# Side-chain replacements in a minibinder for a Listeria HicB-like antitoxin

The target was a Listeria protein containing a HicB-like antitoxin domain of a toxin-antitoxin system.

Target sequence (possibly a single domain of the protein): MTTYLYPFFAKKKEKSYQISFPDFPEVNTSADSLEVVYTEAIRALSQHVYNLLVNEEAMPTASLWESLDTPPKSMAFLASIDQVEVLATFGNKPVKKMISIPTWMSIRAEKNSLSLSKVLQQALKERFEK

Starting binder sequence: SRRLVERIEVGGLTIEEYEDPDSEDEDERRWRFEVYDDDGTLLVEVDVDKNGDRMKVLIIEDKGARRYKERVKHALPRIMKSVEERFDEDEEQ

Modelled complex:
Amino acid sequence: MTTYLYPFFAKKKEKSYQISFPDFPEVNTSADSLEVVYTEAIRALSQHVYNLLVNEEAMPTASLWESLDTPPKSMAFLASIDQVEVLATFGNKPVKKMISIPTWMSIRAEKNSLSLSKVLQQALKERFEK
Amino acid sequence: SRRLVERIEVGGLTIEEYEDPDSEDEDERRWRFEVYDDDGTLLVEVDVDKNGDRMKVLIIEDKGARRYKERVKHALPRIMKSVEERFDEDEEQ
């Protein structure tokens, strides 16, 4: 179970907050209000981290929170990114796979209105979170 | 050494504002906010420099991490309001 911790800065602008990441200079975004700054930062960083992970690129060394030099007119936050959650969130474009299951399982799934796709996805999620 | 300045209740959260006049850095008074849930669990720490210009916001992710953003999303704007009221509004404009 891998969790990444990276700081980010939110700088107040006229009608928004500019969000930047000292360890990811290529990642920049903005949020329309303070209530959504953290969520937008997590979304943007998670998208970028997803791309690094699926392309097997190295994650940069994180700047340390305790020694962080917060810029003027800025708020510093610490983003927490869970690797399993990132893969589940951004790598969810469906792919069709052929499967075979015992007849009795198929009949029961249909009787109970179960989506085989959703059941499989949940089982895989549980395995990857371990 | 911290002096409690104000306690605010917002959406089931308690925001405590502190001034630290006895800081080891005697000329660098700092403002601090602590956000607690109804069980007394600390969820957010905010340290604000003496000018209200730089802030470090630590959201503590133990306990129920998936629900903390719903619970704390209103605390940051309320804290910012308190910072603005304490410092000159022309920094905002």

All structures and binding effects here are model predictions, so experiments might show something different.

Trial 1. Take M80L, which made no real difference to predicted binding. In the binder's helix, M80 had rested against target residues L34 and M75. The shorter, branched leucine kept L34 but no longer reached M75, and elsewhere binder E61 lost its hydrogen bond to target Y38. Retaining some hydrophobic contact was apparently enough, and the starting sequence remained the working design.

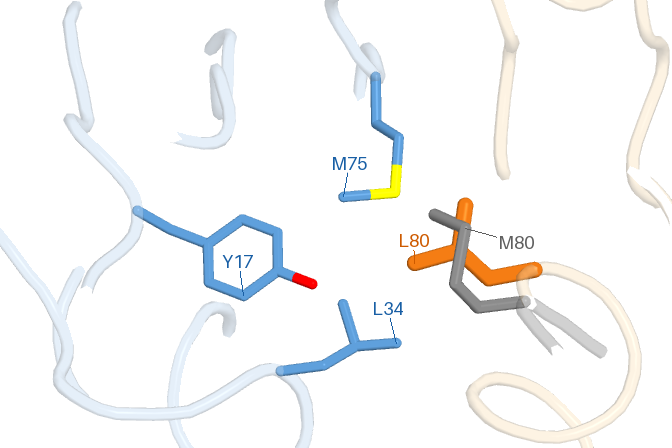
M80L with target Y17, L34 and M75, showing the old side chain in gray, the new one in orange and the target's residues in blue. Only one of the repeated predictions is pictured each time, with dashes for its possible hydrogen bonds; the text counts only contacts that most of the models share.

Trial 2. The outcome of P77A was no real change in predicted binding. This helical proline had lain against target L34 and E35, which the smaller alanine only grazed. Binder L76 also parted from target L34, while binder D53 lost its contact with target P72 and a hydrogen bond to the backbone of target K73. None of these seemed indispensable, but the replacement offered no advantage and was dropped.

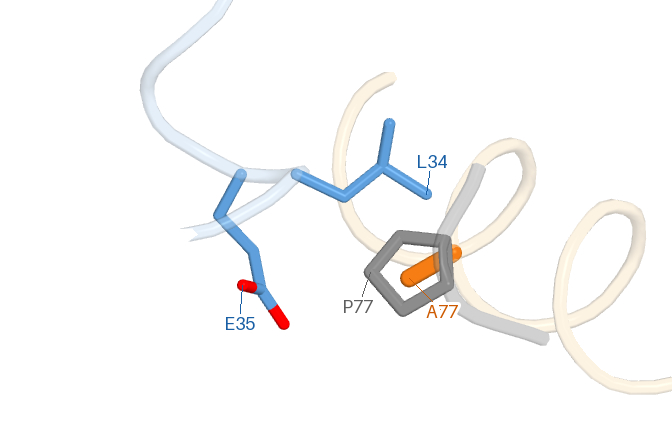
P77A beside target L34 and E35.

Trial 3. In the D62G variant, the modelled interaction with the target was preserved. The replacement removed a negative charge from a binder loop and allowed the backbone more freedom, but neither residue made lasting contact with the target. The hydrogen bond from neighboring E61 to target Y38 disappeared, again without evident cost. The working design kept D62.

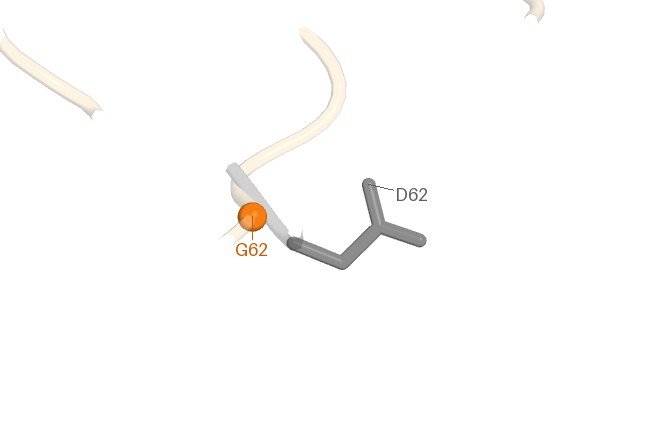
D62G, with no target residue near enough to be drawn.

Trial 4. For K69M, the predicted effect on binding was neutral. The lysine, in the binder's helix, had no persistent partner on the target, whereas methionine settled against target Y38. A flexible, nonpolar side chain is a reasonable match for an aromatic ring, yet an added contact need not bring added affinity. The replacement was not kept.

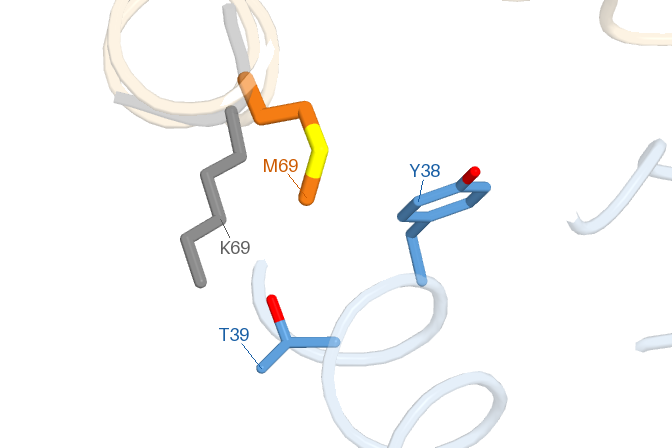
K69M near target Y38 and T39.

Trial 5. Swapping in R54N gave a weaker predicted binder. From the binder's interface strand, R54 had stretched along target loop residues T70, P71 and P72. Asparagine touched only T70, and adjacent binder D53 lost its contact with P72 and a hydrogen bond to the target K73 backbone. Those same D53 losses had been tolerated in trial 2, so the likelier cause was that asparagine was too short to engage the loop well. R54 stayed.

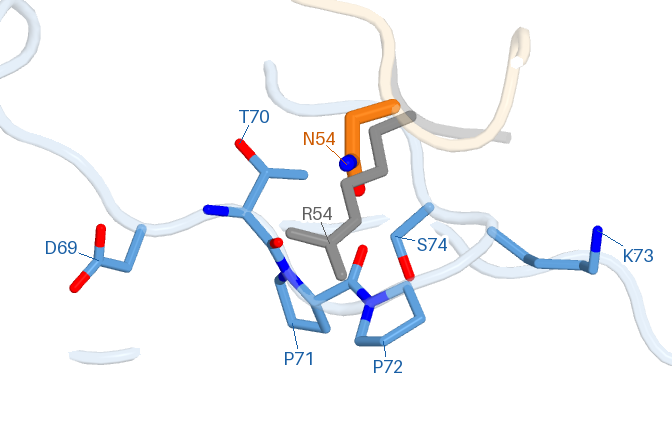
R54N beside the target stretch from D69 to S74.

Trial 6. Next came E92S, which left predicted binding about the same. E92 sat in the binder's C-terminal tail and only brushed target K12, and serine made no sustained contact. Although glutamate and lysine carry opposite charges, such a glancing encounter at a chain end probably contributed little. The working design was unchanged.

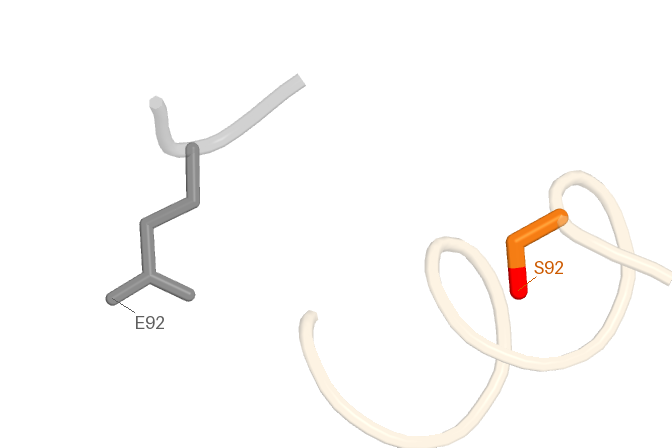
E92S, with the old binder laid onto the new pose and no target residue close enough to be drawn.

Trial 7. The result of Y68F was essentially unaltered predicted binding. This replacement in the binder's helix kept the aromatic ring and removed its hydroxyl group. Neither ring engaged the target consistently, so the hydroxyl had no interface role to lose. Y68 was retained.

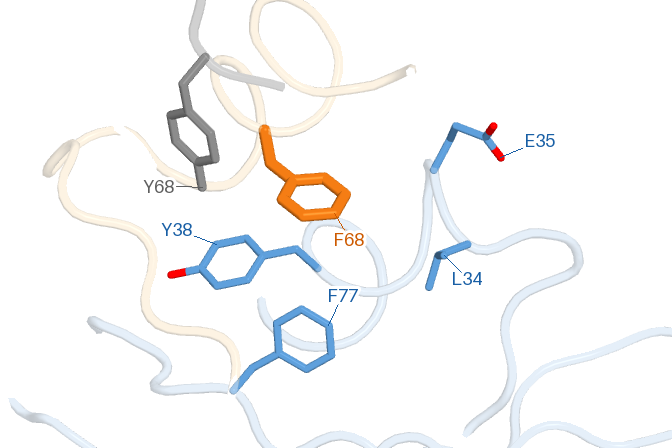
Y68F with target L34, E35, Y38 and F77, the old binder laid onto the new pose.

Trial 8. In the P77V variant, the computed interaction held at about its previous strength. Where the binder's proline had touched both L34 and E35 of the target, valine touched only E35, and binder L76 came away from target L34 and F77. Together with the alanine result, this suggested that the proline ring was not essential and that other small nonpolar residues could serve. Valine was not adopted.

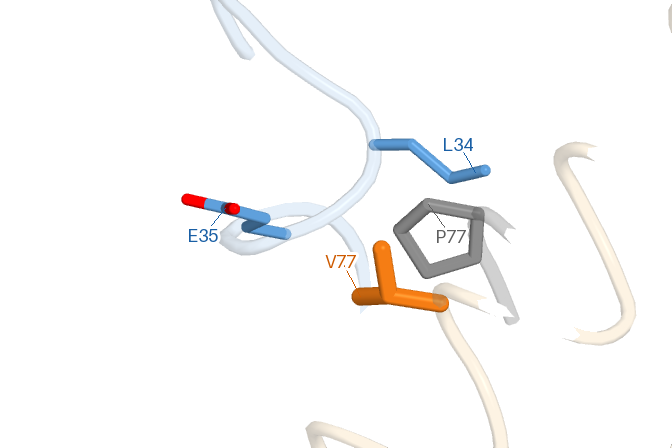
P77V beside target L34 and E35.

Trial 9. K56R had no appreciable effect on predicted binding. On the binder's interface strand, K56 had lain against target W65 and donated a hydrogen bond to its backbone, and arginine did the same. Both side chains offer a long hydrocarbon stem for a tryptophan to rest on and a positive tip for a backbone carbonyl, which probably made them interchangeable. The working design kept lysine.

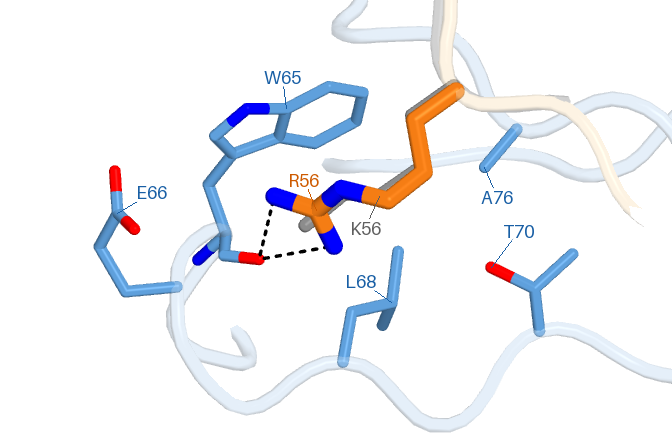
K56R among target W65, E66, L68, T70 and A76.

Trial 10. With R54Q swapped in, the binder was predicted to bind much like the working design. Glutamine gave up arginine's contacts with target P71 and P72, but stayed against target T70 and formed a hydrogen bond to its backbone. The bond between binder E61 and target Y38 was lost. Glutamine is one methylene longer than the asparagine of trial 5, so reach and backbone hydrogen bonding seemed to matter more here than positive charge. With no gain, R54 remained.

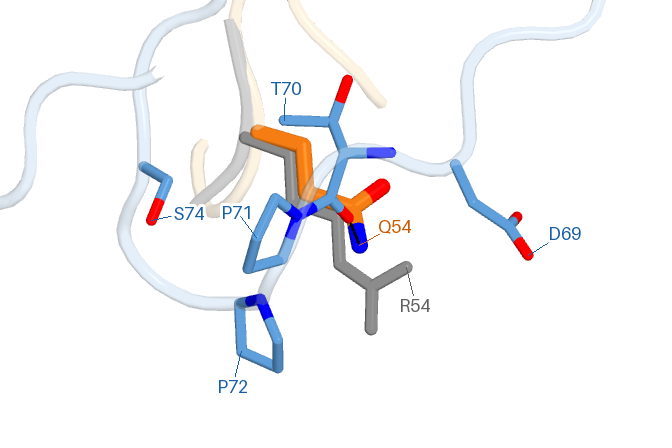
R54Q with target D69, T70, P71, P72 and S74.

Trial 11. Consider R66H, which did not noticeably change predicted binding. In the working design, this arginine in the binder's helix had no stable contact with the target, and the shorter, mostly uncharged histidine made none either. There was evidently little at stake at this position in that pose, and histidine was set aside.

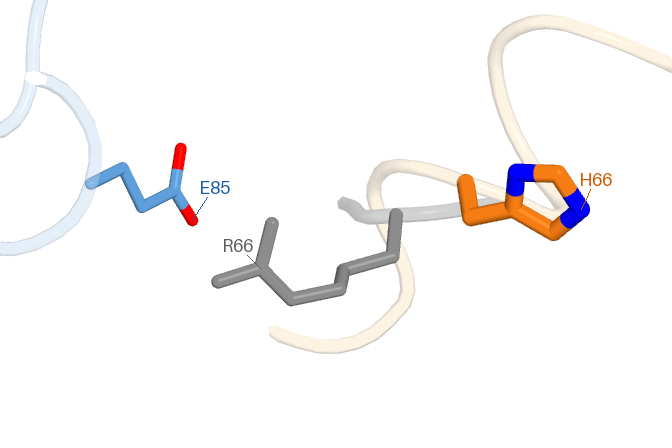
R66H near target E85.

Trial 12. The outcome of K73R was predicted binding on a par with the working design. The lysine in the binder's helix had scarcely reached target E35, while arginine made fuller contact with it. The charges were complementary, but no salt bridge formed, and binder E61 again lost its hydrogen bond to target Y38. Closer contact with this acidic residue brought no evident benefit, so the lysine stayed.

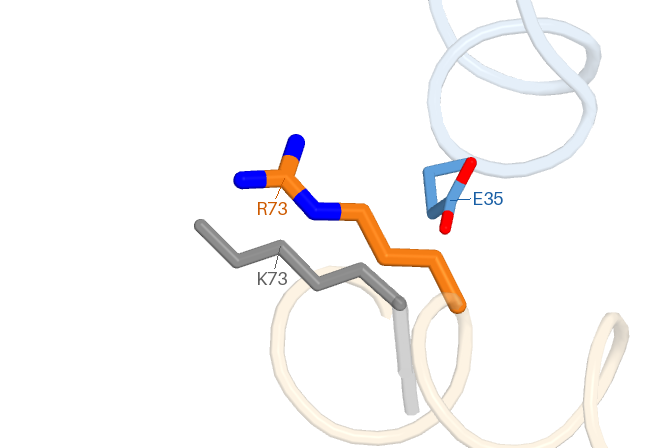
Binder replacement K73R beside target E35.

Trial 13. In the E92A variant, predicted binding was maintained. Like serine before it, alanine gave up the binder tail's faint contact with target K12. Since a small polar residue and a small nonpolar one fared alike, position 92 appeared to contribute little to recognition. The replacement was not carried forward.

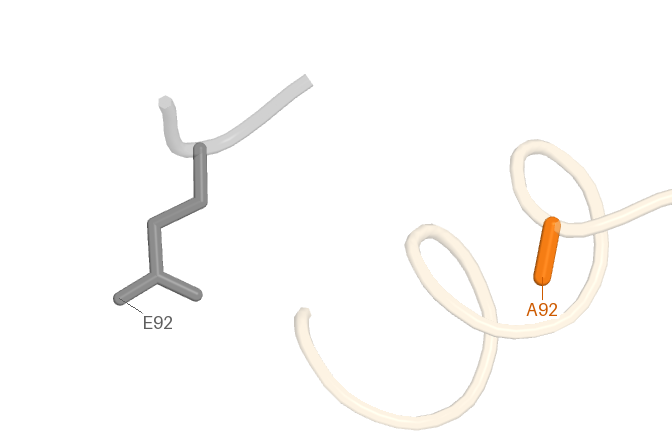
E92A, with the old binder laid onto the new pose and no target residue within drawing range.

Trial 14. R66Y was neutral for predicted binding. Tyrosine put an aromatic ring at this position in the binder's helix but, like arginine and histidine, found no regular partner on the target. The hydrogen bond between binder E61 and target Y38 vanished once more. Its repeated loss without penalty suggested that glutamate was getting little out of that tyrosine. The working design was still the starting sequence.

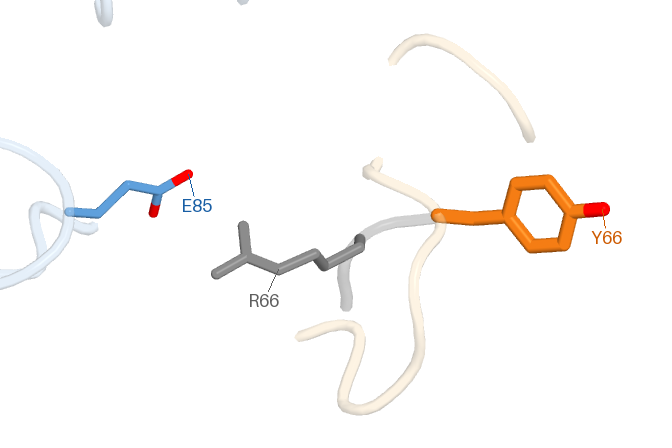
R66Y near target E85.

Trial 15. Swapping in D37A produced a stronger predicted binder. Neither aspartate nor alanine at this binder loop position was in steady contact with the target, although elsewhere binder H74 gained a hydrogen bond to target E35. Removing a charge from an acidic stretch of the binder might have altered its conformation or electrostatics, but the local contacts did not explain the gain. The D37A variant became the working design.

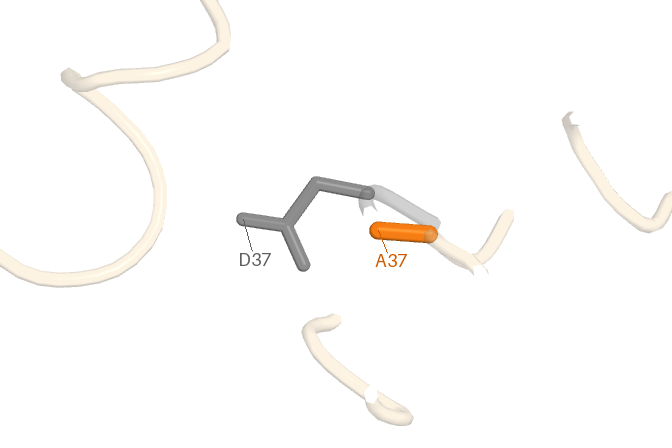
D37A, with no target residue close enough to be drawn.

Trial 16. Now take E61F, made on the D37A background, which improved predicted binding. On the binder's interface strand, phenylalanine exchanged glutamate's easily lost hydrogen bond to target Y38 for packing against that tyrosine. The pose also shifted. Binder V83 and E84 came against target L34, and E84 formed a hydrogen bond to target Y17. In return, binder H74 lost its bond to target E35, binder L76 left target F77, and binder P77 left target L34. An aromatic neighbor plausibly suited Y38 better than a carboxylate, which is costly to strip of water, though the repositioned helix may have supplied part of the gain. D37A/E61F became the working design.

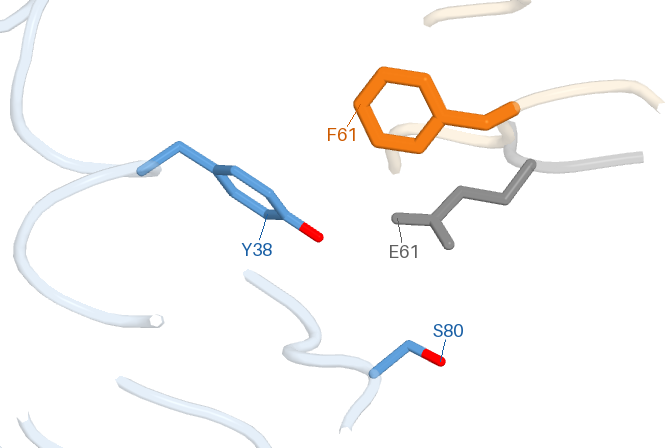
E61F with target Y38 and S80.

Trial 17. The outcome of M55A was no real change in predicted binding relative to D37A/E61F. Alanine lost methionine's contact with target M75, and binder F87 drew away from target K12 and S74. However, the backbone hydrogen bonds from binder position 55 to target S74 and A76 survived. This strand position therefore seemed to contribute mainly through its backbone, which alanine could provide equally well. The working design kept M55.

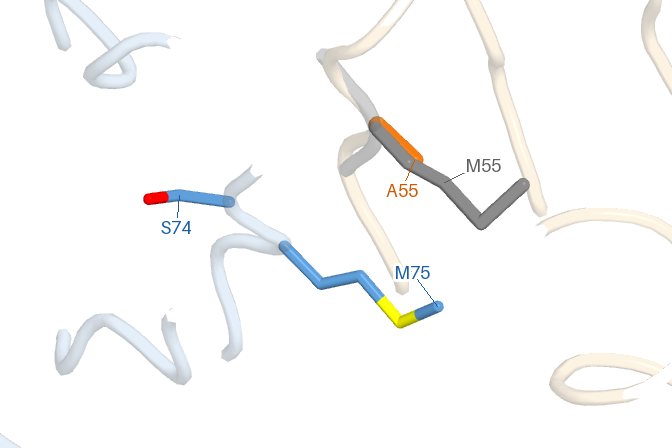
M55A beside target S74 and M75.

The best design overall was D37A/E61F. Its predicted binding was far better than that of the starting design, and its interface was modelled with confidence.

Final binder sequence: SRRLVERIEVGGLTIEEYEDPDSEDEDERRWRFEVYADDGTLLVEVDVDKNGDRMKVLIIFDKGARRYKERVKHALPRIMKSVEERFDEDEEQ

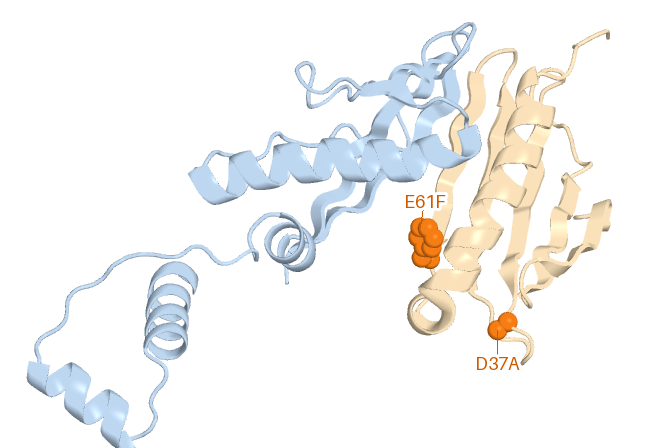
The final complex, with the target in pale blue, the binder in pale orange and the side chains changed by D37A/E61F as orange spheres.

For this target, the predictions favored a binder strand paired with the target's own, with backbone hydrogen bonds from binder D53, M55 and V57 to target K73, S74 and A76. Along that strand, position 54 needed a side chain long enough to engage the target loop at T70, such as arginine or glutamine, and position 56 accepted either lysine or arginine against target W65. Nonpolar residues covered the target's hydrophobic surface: binder V57 met F77, L58 met W65 and L78, and I59 met Y38. At position 61, phenylalanine was preferred to glutamate beside target Y38.

The binder's helix supplied the rest of the modelled interface. Its P77 lay against target E35, its M80 and V83 against target L34, and its F87 against target K12 and residues K73 to M75. Polar links joined binder E84 to target Y17, binder D88 to target K12 and binder R66 to target E85. That last salt bridge was absent when position 66 was varied, so the earlier tolerance there might not carry over to the final pose.

The predictions also favored alanine over aspartate at binder position 37, for reasons that remained unclear. The replacement they argued against was the short asparagine at position 54. They offered no reward for trimming the side chains at binder positions 55, 77 and 80, for adding contacts at 69 and 73, or for the changes tried at 62, 68 and 92.